# A nanobody against a glyoxalase-like enzyme

The nanobody covered a surface made of an exposed strand edge, the helix beside it, a short loop and part of the neighbouring sheet. This surface belongs to a putative enzyme from Rhodobacterales, related to lactoylglutathione lyase.

Target sequence: MTPYFTVPDADGFITFLHALFGAELIKDTRYDNGTIQHARLRIGTSVLMLNQATRDYPANISQIHIQVSDAAAAYAKALELGAISLMSPNLRPHGEHMAGITDPFGNIWWLASRA

Starting nanobody: QVQLQESGGGLVQAGGSLRLSCAASGSNLSDSIVGWYRQAPGKQREFVAISEGDETYYAGSVKGRFTISRDNAKNTVYLQMNSLEPEDTAVYYCNVAYNLRHYWGQGTQVTVSA

This is the structural model for those sequences.
Amino acid sequence: MTPYFTVPDADGFITFLHALFGAELIKDTRYDNGTIQHARLRIGTSVLMLNQATRDYPANISQIHIQVSDAAAAYAKALELGAISLMSPNLRPHGEHMAGITDPFGNIWWLASRA
Amino acid sequence: QVQLQESGGGLVQAGGSLRLSCAASGSNLSDSIVGWYRQAPGKQREFVAISEGDETYYAGSVKGRFTISRDNAKNTVYLQMNSLEPEDTAVYYCNVAYNLRHYWGQGTQVTVSA
């Protein structure tokens, strides 16, 4: 299963994902005006897809659970990158540290790491 | 419907103090994540302080100088800002996160002169 994001600023989203998760662009396709028609990125072993929102294809809101090496560190970095807190880092009953943020593009990220 | 009103901003000399307030209606802040964010002209909004239950979290640039607190009886959250620096000059916004939604106030201007 591969998540597909439609976002208000696809280039900014790629930059955000690179800065926060080390996402690497696999490839993109652009319209003549330079806006992203389709992009594929890799985060670890996972792939995601995205495009630029338009009037006819407006932005969506996605919730993603992602395993990271350090949930508290990822949360702090996300806040530095302009995200807004939804849940500060805490230890869950099943032994994971988790945090939640809303990114600058409207998506929700549940950041998880082993305790 | 959650509504937020910030107050307490103003002009202050470097080294001075201000206390910001955020009064909420339409929601019980004791059940919510509340935070302060700020935006200087031409810059991206940045995180300042967050309160959730008994936990608090601060941006590194304000840690030790700013304190977030609540008064649940008044449904109000505060930001005590001490040892203010010109770099703290910004519009300060409170944010409430509730049911996966964010609610914002109109903002209050803080200006720190040298």

All structures and binding outcomes here were predicted by computer, not measured. Residues are numbered sequentially along each chain, rather than by an antibody convention.

In the starting model, the binder's framework residues Y37, R45 and W104 gathered around target I84, and Y37 hydrogen-bonded to the backbone of target S85. The binder's CDR2 reached the helix and loop, while CDR1 and CDR3 met target L86. Each variant carried several swaps and was compared with the working design, the best one up to that point. Swaps always refer to the binder.

## The strand edge and its flanking side chains

The first variant, N95R with L100V, gave a predicted loss of binding. In CDR3, N95 had only grazed target I84, while L100 had rested against target W110. The variant could not be placed reliably on the target, so its contacts were unknown. Arginine may have been too bulky, or valine too short to reach the tryptophan.

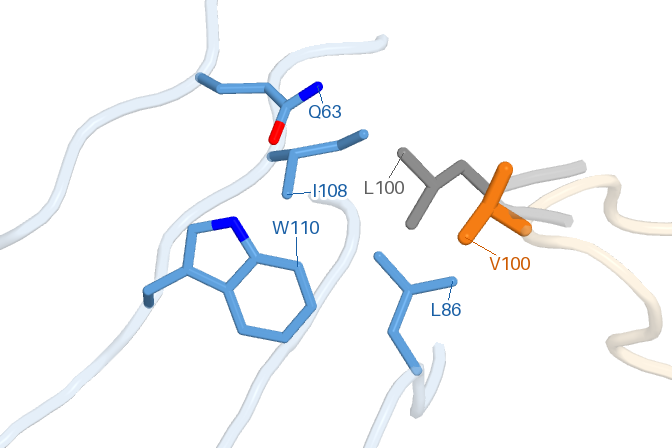
L100V, overlaid on the earlier pose near target L86, I108 and W110, with the old side chain gray, the new one orange and target residues blue. Here and below, any dashes link polar atoms that lie close in one sampled model; the text follows the consensus of the predictions, so the two can differ.

I50V and N95T together were also predicted to diminish binding. I50, in CDR2, had lain against target L79 and S85. Valine is one carbon smaller and might have loosened that fit, but the docking was uncertain and the threonine beside target I84 could equally have mattered.

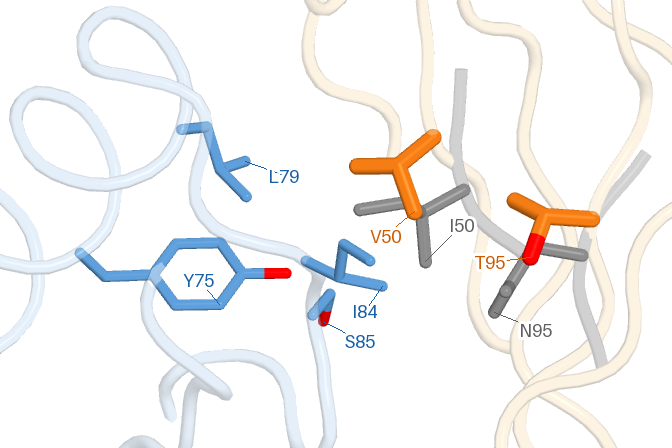
I50V and N95T near target L79, I84 and S85.

Combining I50T, E52I, A97I and H102L brought a predicted loss. Binder E52 had hydrogen-bonded to target S88, including its backbone, and binder H102 to target T102. Isoleucine and leucine side chains cannot form such bonds. The variant also made position 50 more polar and enlarged A97 against target L86, leaving several possible reasons for its unsettled pose.

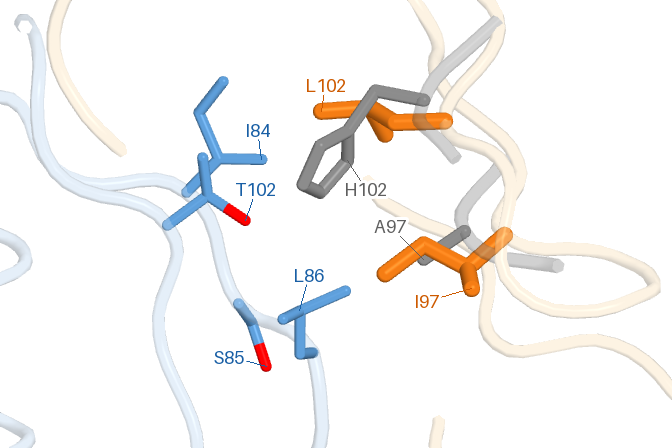
H102L and A97I, overlaid on the earlier pose beside target I84, S85, L86 and T102.

Predicted binding fell with I33F, I50V, Y57L and N95E as well. I33, in CDR1, had touched target L86 and M87, and Y57, in CDR2, had leaned on target Y75. The swaps added a ring at the first site, removed one at the second, shortened position 50 and put a charge near nonpolar target I84. No dependable complex emerged to distinguish these effects.

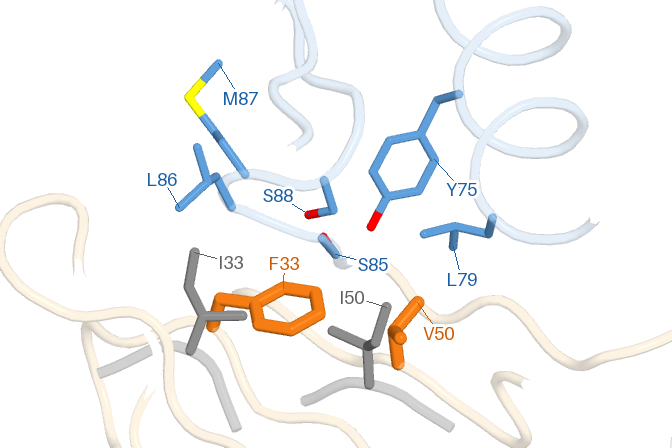
I33F and I50V near target L79, S85, L86 and M87.

A variant carrying I33W, I50Y, Y57V and L100F showed another predicted loss. Three aliphatic side chains that had met the target's strand, helix and W110 became aromatic, while the ring facing target Y75 was lost. Crowding was a plausible cause, although the binding geometry remained unresolved.

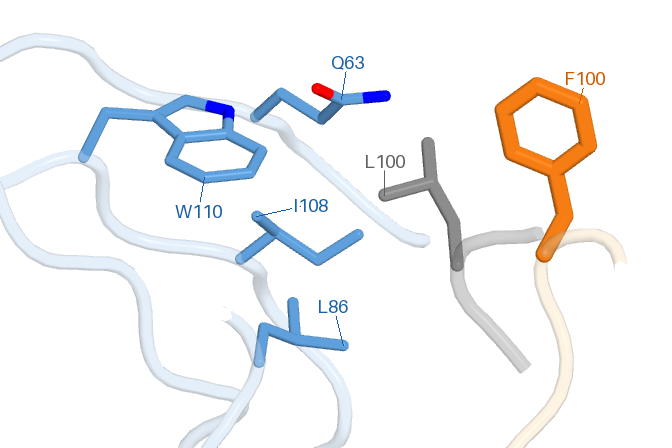
L100F, overlaid on the earlier pose near target L86, I108 and W110.

The pair Y57F and L100N was predicted to diminish binding and left no trustworthy pose. Phenylalanine kept the ring that had met target Y75 but lacked its hydroxyl, and asparagine offered a polar amide where leucine had met target W110.

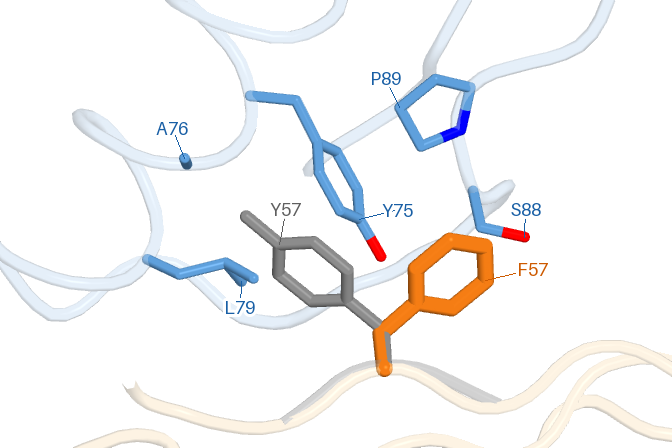
Y57F, overlaid on the earlier pose near target Y75, S88 and P89.

I33Q with L100S produced a large predicted gain. Where isoleucine had touched target L86 and M87, glutamine lay against target S85 and hydrogen-bonded both to it and to the backbone of target L86. An amide can satisfy the polar groups that a strand edge leaves exposed. S100 merely brushed target L86, I108 and W110, so position 33 seemed the likelier source of the gain, though it was not tested alone. This variant became the working design.

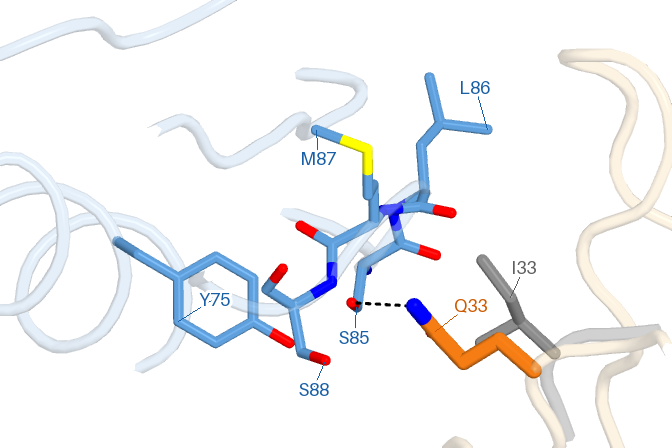
I33Q beside target S85, L86 and M87.

## The loop and the patch around target L86

Adding E52M, N95D, A97L and R101M led to a large predicted loss, with no reliable placement. Methionine could not reproduce the hydrogen bonds from binder E52 to target S88, and leucine needed more room than A97 had occupied against target L86. Binder N95 and R101 had only skimmed the strand, but both swaps also made the binder more negative.

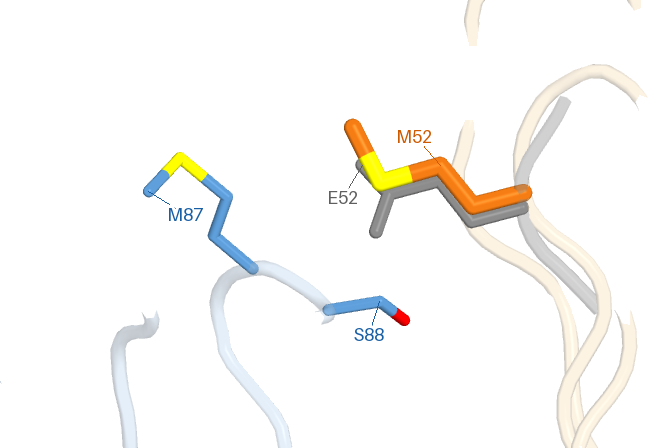
E52M near target M87 and S88.

I50T and A97D were predicted to diminish binding sharply. Both put polar groups where nonpolar side chains had met target leucines, L79 for position 50 and L86 for position 97. Burying an aspartate without a partner is especially costly, which may explain why the complex was poorly defined.

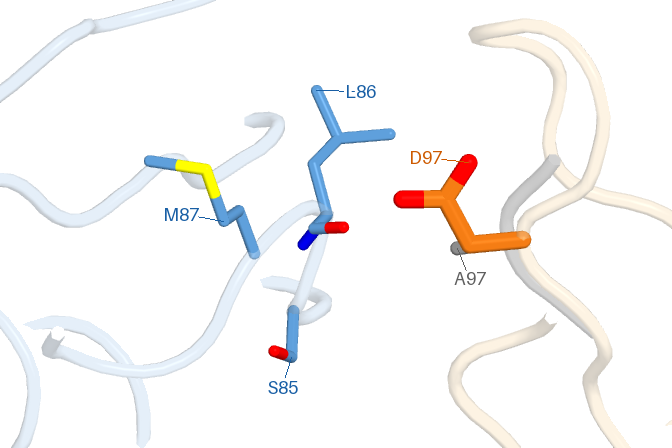
A97D, overlaid on the earlier pose beside target S85, L86 and M87.

A large predicted loss also followed Y57K with R101F. In this working design, binder Y57 lay across target S88 and P89, and binder R101 made only glancing contact with target L86. Aromatic rings pair well with proline, and a flexible lysine was probably a poor substitute, but the uncertain pose left the role of F101 open.

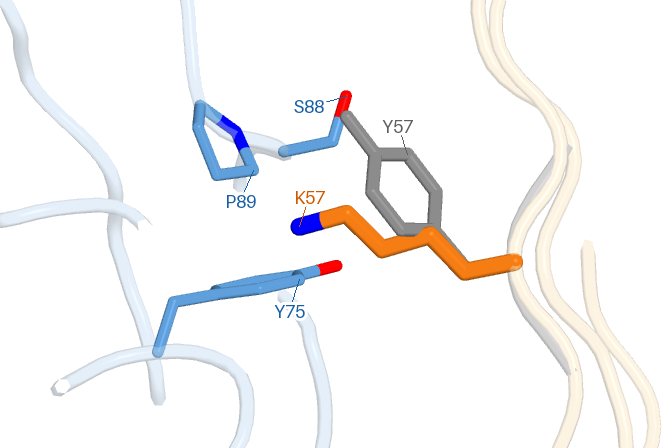
Y57K, overlaid on the earlier pose near target Y75, S88 and P89.

## CDR1 and the contact with target W110

S32L and S100L were predicted to boost binding. The restored leucine at position 100 again sat against target W110, offering a nonpolar surface that serine had lacked. Position 32, in CDR1, had no persistent contact before or after, so any contribution from it was probably indirect. Both swaps were carried forward.

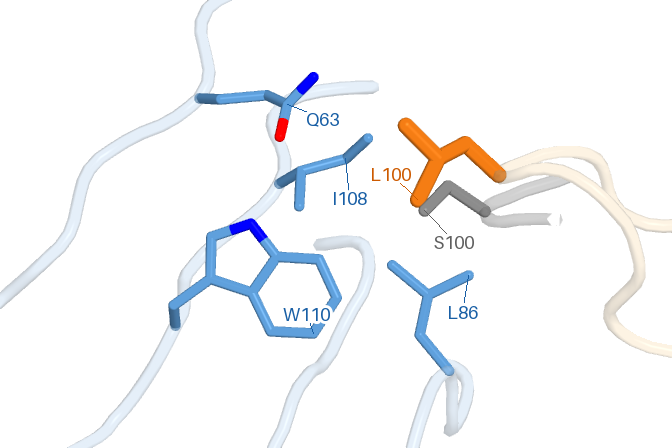
S100L near target L86, I108 and W110.

Next came L29I, Q33V, E55S and Y98L, for a further predicted gain. V33 gave up glutamine's hydrogen bond to target S85 and nestled against target S85 and L86, showing that the model did not require a polar side chain there. S55, in CDR2, came lightly into contact with target S88, while binder positions 29 and 98 still made no lasting contact. No single swap could be credited, and all four entered the working design.

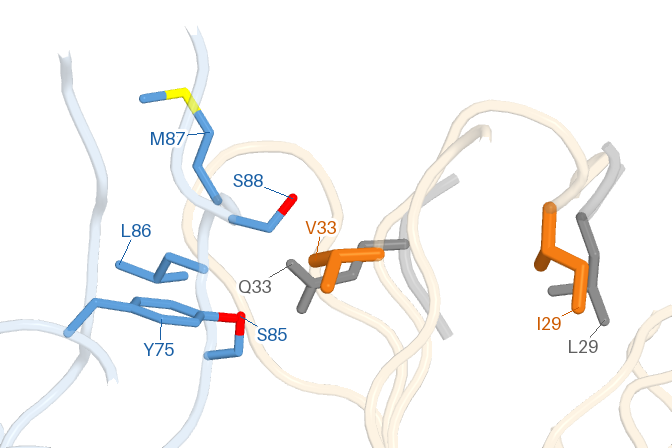
Q33V and L29I, with target S85, L86 and M87.

V33I with H102F caused a large predicted loss and could not be docked with confidence. Binder H102 had fitted among target I84, L86 and T102, hydrogen-bonding to the threonine. Phenylalanine kept a ring but could not make that bond, while isoleucine added bulk beside target S85 and L86.

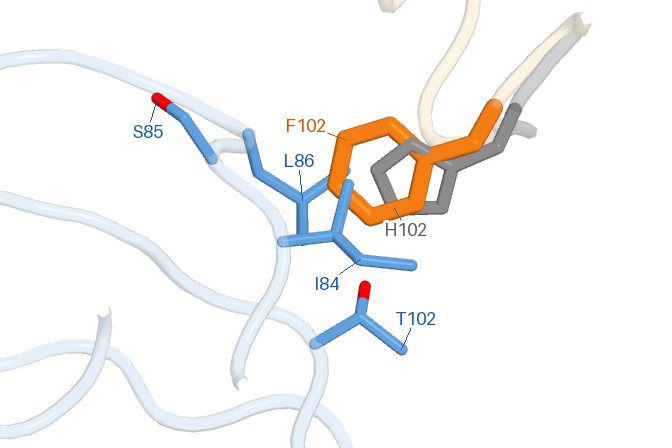
H102F, overlaid on the earlier pose among target I84, L86 and T102.

Paired instead with L100Y, V33I was again predicted to diminish binding greatly. I33 still touched target S85 and L86, and Y100 still met target W110, but binder E52 lost its close packing against target S88. The larger side chains may have shifted the binder, although the contacts explained little of so large a drop.

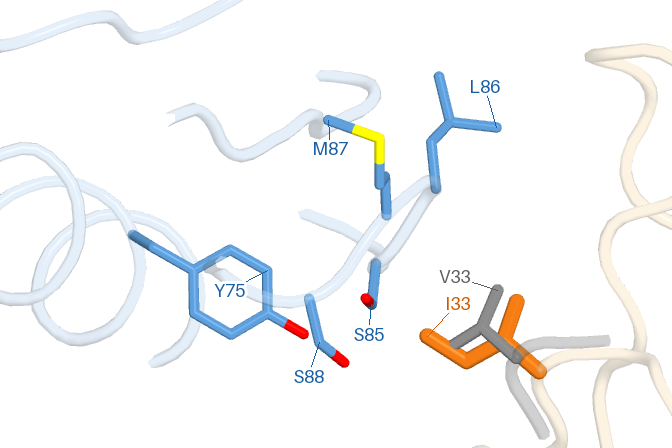
V33I beside target S85, L86 and S88.

For S55G with L100D, the result was a large predicted loss. Glycine removed a side chain that had grazed target S88 and could have loosened CDR2. Aspartate put a charge where leucine had met target W110, an unpromising match, though no credible pose was available to check this.

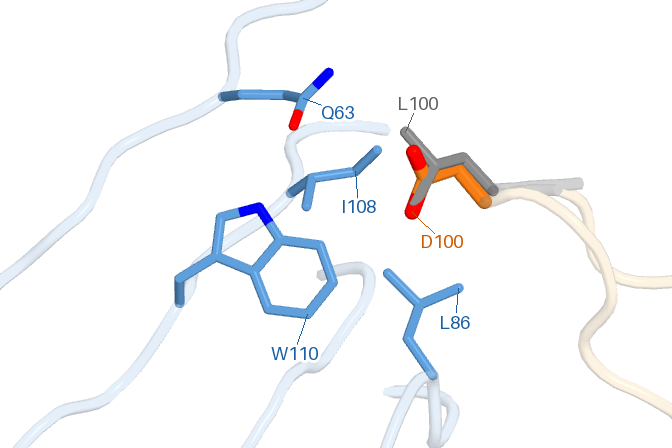
L100D, overlaid on the earlier pose near target L86, I108 and W110.

D31N and V33P left predicted binding about the same. Binder position 31 had no regular contact in either form. Proline kept valine's contact with target L86 but not with S85, suggesting that another compact side chain could serve here. The working design was retained.

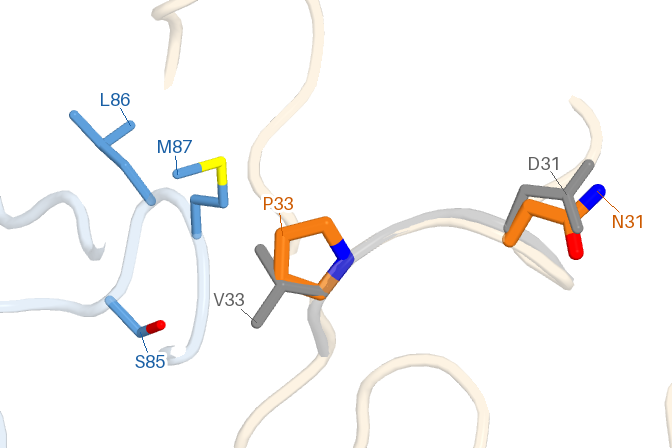
V33P and D31N, with target S85, L86 and M87.

Combining V33P with L100I likewise made no appreciable difference to predicted binding. P33 now only brushed target L86, while I100 reached target I108 as well as W110. The two effects may have offset each other, and neither swap was adopted.

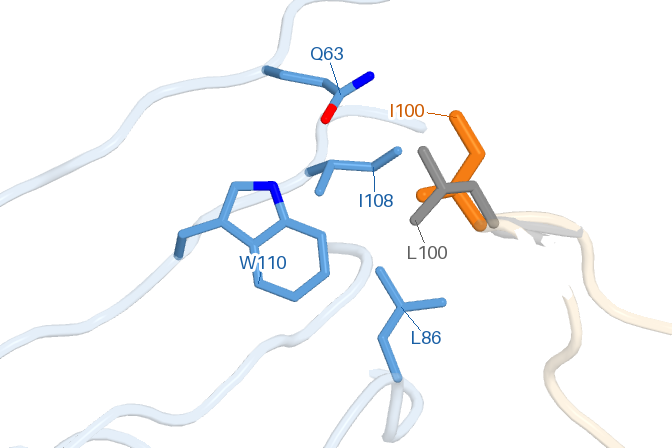
L100I near target L86, I108 and W110.

Y57F with A97L gave a large predicted loss and an ill-defined complex. Binder Y57 had spanned target Y75, S88 and P89, and binder A97 had sat against target L86. Either the missing hydroxyl or the added bulk could have been responsible, since both swaps had appeared in earlier losses and neither was tried alone.

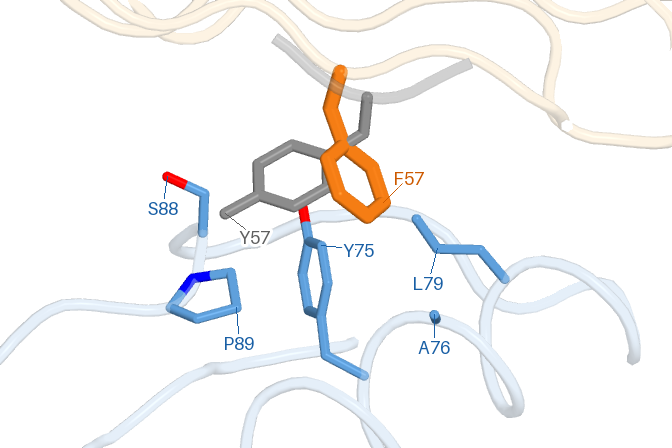
Y57F near target Y75, S88 and P89.

## What the target asks of a binder

The best design overall was the one reached with L29I, Q33V, E55S and Y98L. It differed from the start by L29I, S32L, I33V, E55S and Y98L, a large predicted gain with a confidently modelled interface.

Final nanobody: QVQLQESGGGLVQAGGSLRLSCAASGSNISDLVVGWYRQAPGKQREFVAISEGDSTYYAGSVKGRFTISRDNAKNTVYLQMNSLEPEDTAVYYCNVALNLRHYWGQGTQVTVSA

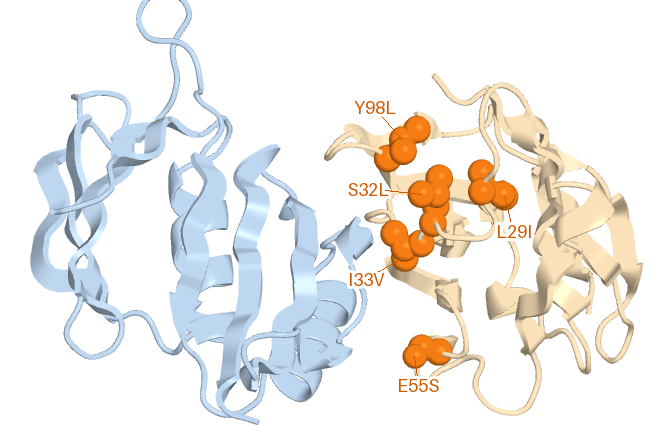
The final complex, with the target pale blue, the binder pale orange and side chains that differ from the start shown as orange spheres.

The predictions favored a close fit along the target's strand edge. Binder Y37, R45 and W104 surrounded target I84, Y37 bonded to the backbone of target S85, and binder F47 covered target L79. These framework positions were never varied.

Because swaps always came in groups, preferences at other binder positions remain inferences. Position 33 suited compact valine or proline, or a hydrogen-bonding glutamine, while isoleucine and aromatic rings appeared only in designs with weaker predicted binding. Position 100 favored leucine or isoleucine against target W110. The predictions also favored keeping I50 against target S85, a small A97 against target L86, Y57 across target Y75 and P89, and the hydrogen bonds from E52 to target S88 and from H102 to target T102.

The changes to avoid, on this computed evidence, were added bulk at binder positions 33 and 97, negative charge at 97 or 100, and nonpolar replacements for E52 or H102. Every variant that replaced binder N95 also showed a predicted loss, even though that residue made only slight contact.